A phenylalanine on a strand of the target, an adenylate/guanylate cyclase domain-containing protein from Burkholderiales, lay against the first two helices of a 66-residue minibinder. Every structure and binding outcome described here came from computational prediction, not measurement.

Target sequence: MDKRSAVVINGKSVSIEWTRSAERALVDRSRPLVVELELYFSCLVKKFVRFHDEPAGRAAVGVGDKLMLCFRSVTSTACTMEVAERLGRQPETELDTAASKQFAPKRVRLNFRGGRWQGEFWM

Starting binder: SLESIAEAFLEALQKGDQEKAIEKLRELKRAAEREDVKKEIRRVGKERFGMNYTDEQADDFLNVVN

Backbone model:
């Protein structure tokens, strides 16, 4: 059975769950795992999950003593479909506004398999 | 209608209205089966926004919300 917890990000409750294999990997760590959740939100929408050994200036919140979670929303004010299609990617501009700081995911799921961390989140 | 919800979603997405775009995605998932929603997003995207979304990109939109 998966482990579950909840934390608050941007004033919103975030549900987080992880597998037994992830729990074992977390217990073995000397430092908390930092899970970075990023939502690219422009004319295309993409989700990224990254894993770090240090917060490194990120606004991360603790989930117990072996896991930390942070979330950022990124957008591009210059994105049009013509540009995105021509380049094969969307232009990147990080949006750090009061509106973007009010976002948080609703649910996060983590796994550890084959020596690698895996994660997914939903808004 | 499914069309009007898809149009509102794509309009919100283009304007960078993240909260409204997510709200409309939830409405779309409630309004119809996944494949019908994807087809409508792609159709409205092409016809009203000049966007040639792929099947995978339509999946990516719907995968934003649970």

That phenylalanine was target F41. Nearby, a binder loop and helix 4 met target C43, L44, V45 and M81. Each trial changed the running best, initially this starting design.

Trial 1 made Q18K+A21N in binder helix 2. Both original residues touched target F41, and Q18 also met target F103 and hydrogen-bonded to S73. The predicted binding outlook was negative. K18 added a hydrogen bond to target T75, but binder L13 lost F41. Extra polarity beside an aromatic ring may have been costly, though neither change was isolated.

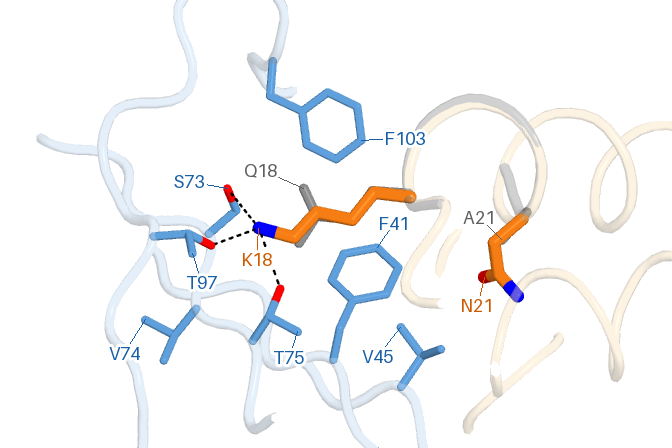
Q18K+A21N near target F41, S73, T75 and F103, with old side chains gray, new ones orange and target residues blue. The close-ups each come from a single predicted structure, whose polar contacts are dashed; some don't hold up in repeat predictions, and the text doesn't count them.

Trial 2, A21L, enlarged the alanine resting on target F41. Predicted affinity stayed about level with the running best, which was kept. Leucine still touched F41, and the binder shifted, its I22 gaining target A99 but losing M123. Gains and losses plausibly cancelled.

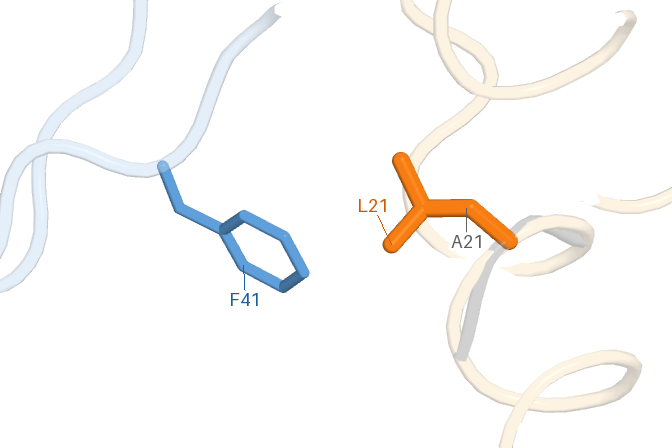
A21L beside target F41, with the old binder laid onto the new pose.

Trial 3, E19M+D60Y, replaced acids that only grazed target F103 and V45, respectively. The variant was predicted to bind far less tightly than the running best. Yet M19 lay against target A99 and F103, while Y60 met target V45 and K46 and hydrogen-bonded to the K47 backbone. These added contacts did not explain the loss.

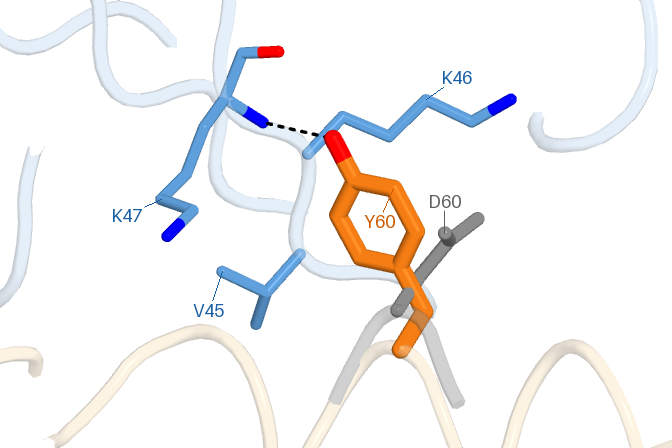
D60Y beside target V45, K46 and K47.

Trial 4 combined Y53K+F61V. Binder Y53, in the loop, hydrogen-bonded to the target C43 backbone and touched L44 and M81; binder F61, in helix 4, covered target L44 and V45. Computed affinity went sharply down. The binder could not be placed reliably, perhaps because two aromatic supports had gone at once.

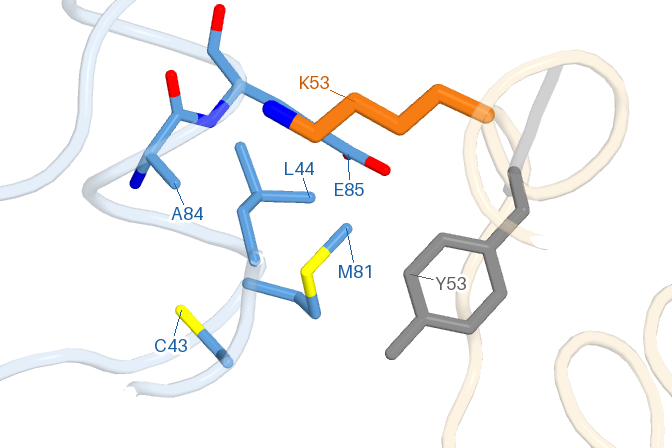
Y53K laid onto the earlier pose, near target C43, L44 and M81.

Trial 5, A21I+Y53S, altered the alanine on target F41 and the tyrosine on target C43, L44 and M81. Introducing the pair was predicted to lower binding greatly, and no dependable pose emerged. Serine's inability to fill the tyrosine's space was a plausible cause, though isoleucine may have contributed.

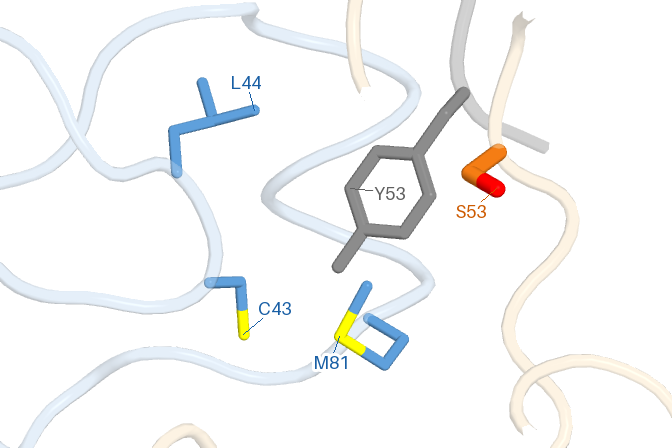
Y53S near target C43, L44 and M81.

Trial 6, A21Y, put a ring where alanine touched target F41. The modelled outlook was unfavorable. Tyrosine kept that contact, but the binder moved, and its I22 and R26 lost target M123. The space apparently accommodated leucine more easily than tyrosine.

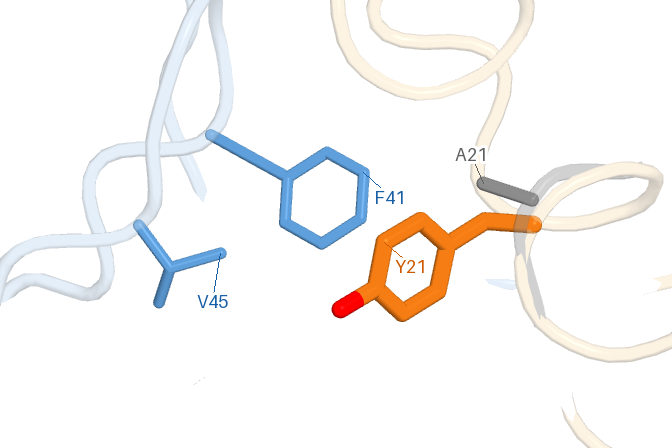
A21Y near target F41 and V45, with the old binder laid onto the new pose.

Trial 7, L13N, replaced a helix 1 leucine lying against target F41, S42 and C43. Predicted affinity improved, making this the running best. N13 hydrogen-bonded to the target S42 backbone, and in the shifted pose binder L25 reached target F41 while binder R26 left target K106 to bond with Q102. An amide probably suited the loop's backbone, and separating two positive charges may also have helped.

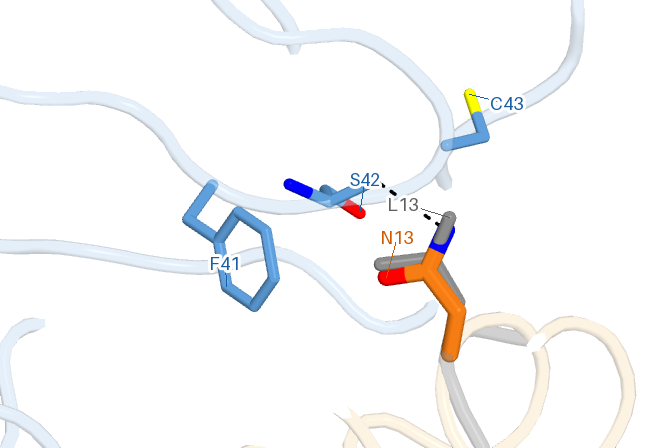
L13N beside target F41, S42 and C43, with the old binder laid onto the new pose.

Trial 8 added E19Q to the L13N design, where E19 rested on target A99. This variant was expected to bind much less tightly. Q19 only brushed target Q102 and F103, and the pose shifted, separating binder L25 from target F41 and binder R26 from target Q102. Glutamate may have helped hold the new orientation.

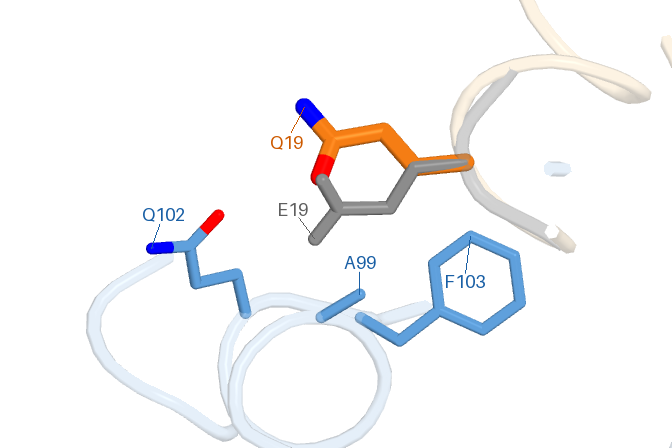
E19Q near target A99, Q102 and F103, with the old binder laid onto the new pose.

Trial 9 made Y53K alone, at the tyrosine contacting target C43, L44 and M81. Computed affinity fell steeply, with no trustworthy placement of the binder. This change was thus damaging even without F61V, probably because a flexible, charged chain could not reproduce the ring's packing and hydrogen bond.

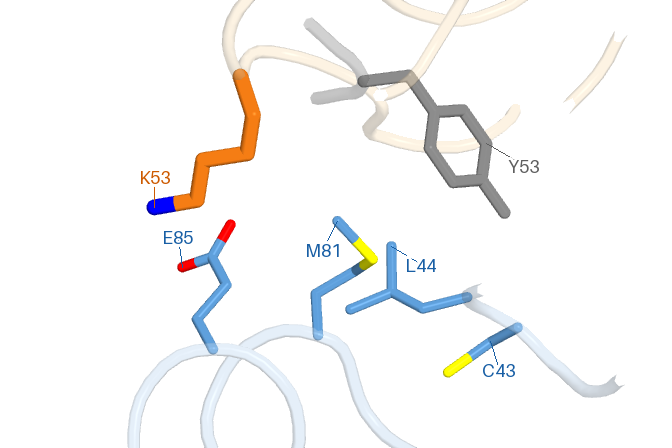
Y53K laid onto the earlier pose, near target C43, L44, M81 and E85.

Trial 10 paired R26I+F61W. R26 had hydrogen-bonded to target Q102, and F61 had touched target F41, C43, L44 and V45. Introducing both greatly lowered predicted binding. I26 could not form that bond; W61 bonded to the target C43 backbone but lost L44, and binder N13 lost its bond to target S42. Either change could have been responsible.

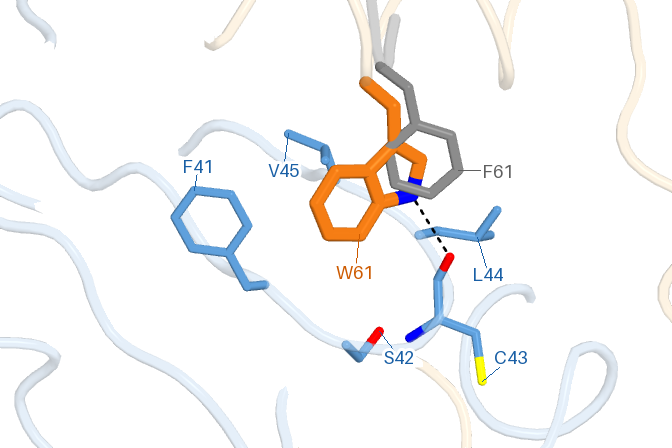
F61W against target F41 through V45.

Trial 11, Q18M, replaced a glutamine that now touched target F41, T75 and A99 and hydrogen-bonded to T97. The predicted outlook was strongly negative. Methionine met target F41, S73, T75 and F103 without a hydrogen bond. A long, nonpolar chain may have fitted this partly polar patch poorly.

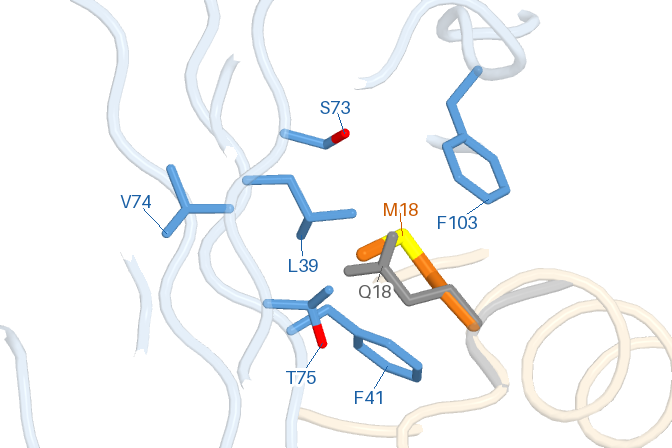
Q18M near target F41, S73, T75 and F103, with the old binder laid onto the new pose.

Trial 12, Q18Y+E19Q, changed that same glutamine and the glutamate on target A99. Modelled affinity was greatly diminished. Y18 bonded to target T75 and touched F41, L95 and F103, while Q19 met target Q102 and F103. The binder shifted, and its L25 and R26 lost their partners as with E19Q alone, so tyrosine's share was unclear.

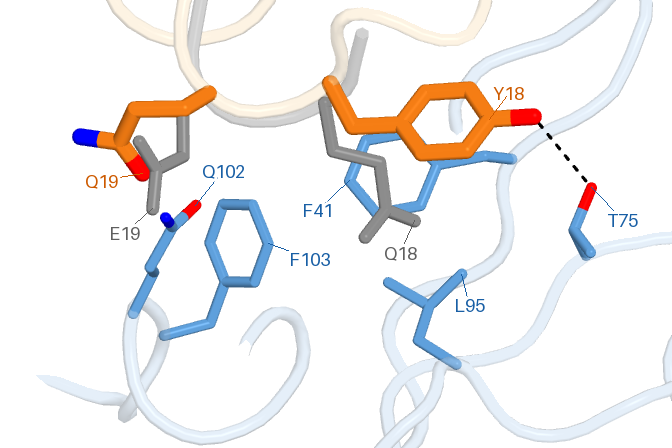
Q18Y+E19Q near target F41, T75, L95, Q102 and F103, with the old binder laid onto the new pose.

Trial 13 made F61V+N63L. F61 covered target F41, C43, L44 and V45, whereas N63 scarcely reached target M123. The variant was predicted to bind far more weakly. V61 retained only target V45, and L63 remained peripheral, making the missing ring the likelier cause.

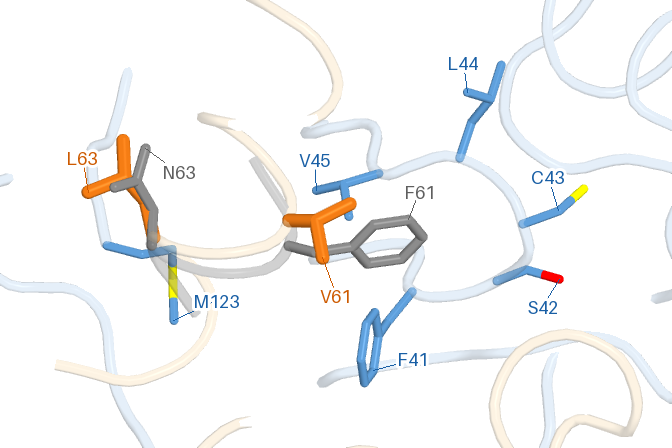
F61V+N63L with target F41 through V45 and M123.

Trial 14 made Q18N+R26K. Q18 had contacted target F41, T75, T97 and A99, and R26 had bonded to target Q102. Computed affinity went sharply up, and both changes joined L13N in the running best. N18 nestled against target F41 and L95, K26 kept the Q102 bond, and binder E19 gained target A98, although it also neared the like-charged target D96. The shorter amide may have let helix 2 settle better, but neither change could be credited alone.

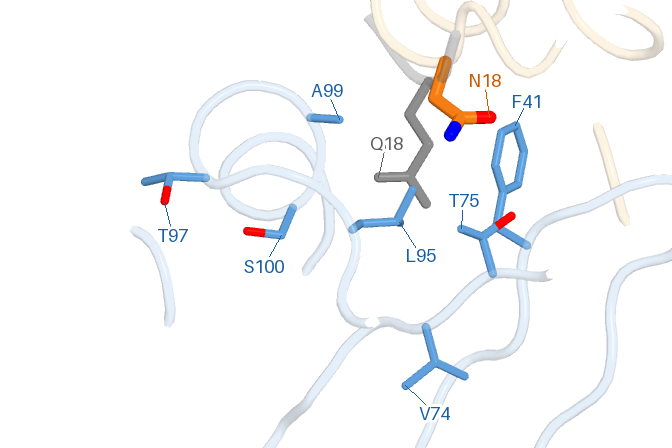
Q18N among target F41, T75, L95, T97 and A99.

Trial 15, D60K, reversed the charge of a helix 4 residue resting on target V45. Introducing it was predicted to weaken binding severely, and no reliable pose remained. Repulsion from the neighboring target K46 was one possible reason.

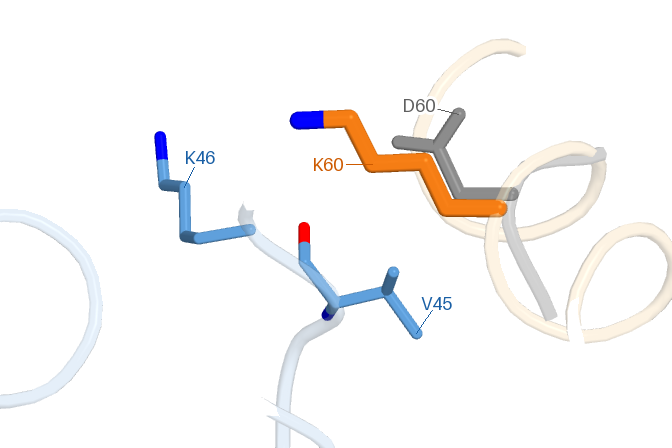
D60K laid onto the earlier pose, beside target V45 and K46.

Trial 16, L25F, enlarged a helix 2 leucine touching target F41. The computed outlook was much poorer. F25 found no stable target contact, the pose shifted, and binder A21 also lost F41. The ring was probably too bulky for the leucine's space.

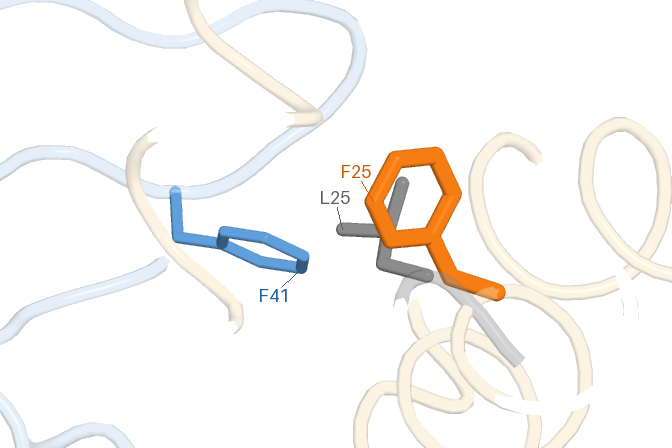
L25F beside target F41.

Trial 17 combined I22L+F61Y. I22 touched target F41, A99, Q102 and F103, and F61 touched target F41 and V45. Predicted affinity dropped far below the running best. L22 kept only F41 and F103, Y61 added hydrogen bonds to the target S42 and C43 backbone, and binder N66 lost its bond to target K106. The new bonds apparently did not offset the losses, though the two changes were not separated.

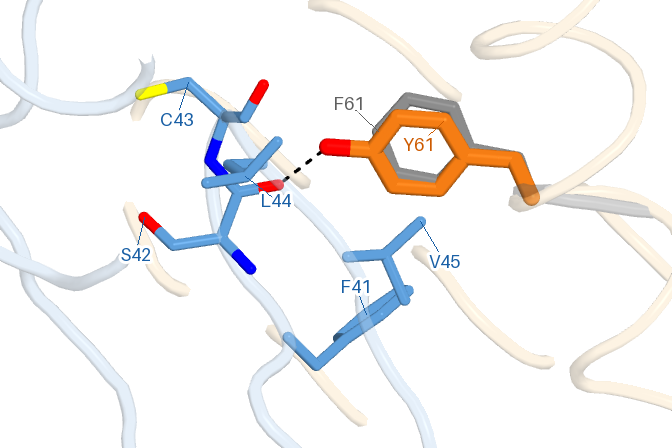
F61Y against target F41 through V45, with the old binder laid onto the new pose.

The best design overall carried L13N+Q18N+R26K and was predicted to bind far better than the start.

Final binder: SLESIAEAFLEANQKGDNEKAIEKLKELKRAAEREDVKKEIRRVGKERFGMNYTDEQADDFLNVVN

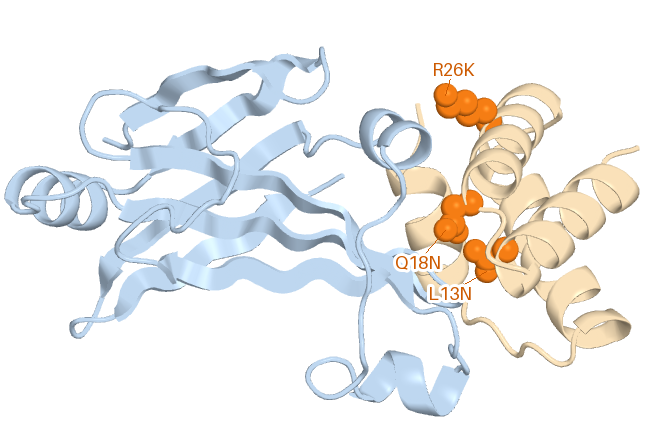
The final complex, with the target pale blue, the binder pale orange and the side chains changed by L13N+Q18N+R26K as orange spheres.

The predictions favored a binder that surrounded target F41 with closely fitting nonpolar side chains: alanine at binder position 21 (leucine was tolerated), isoleucine at 22, leucine at 25, phenylalanine at 61 and the untested valine at 64. Binder Y53 supplied a ring against target L44 and M81 and a hydrogen bond to the C43 backbone. Around this core, they favored binder N13 facing the target S42 backbone, N18 together with K26, and acids at 19 and 60. They disfavored rings at binder positions 21 and 25, methionine at 18, glutamine at 19, and lysine at 53 or 60. Every replacement of binder F61 also fared badly, though always alongside another change. Extra contacts alone did not ensure better predicted binding; fit and well-placed polar groups seemed to matter more.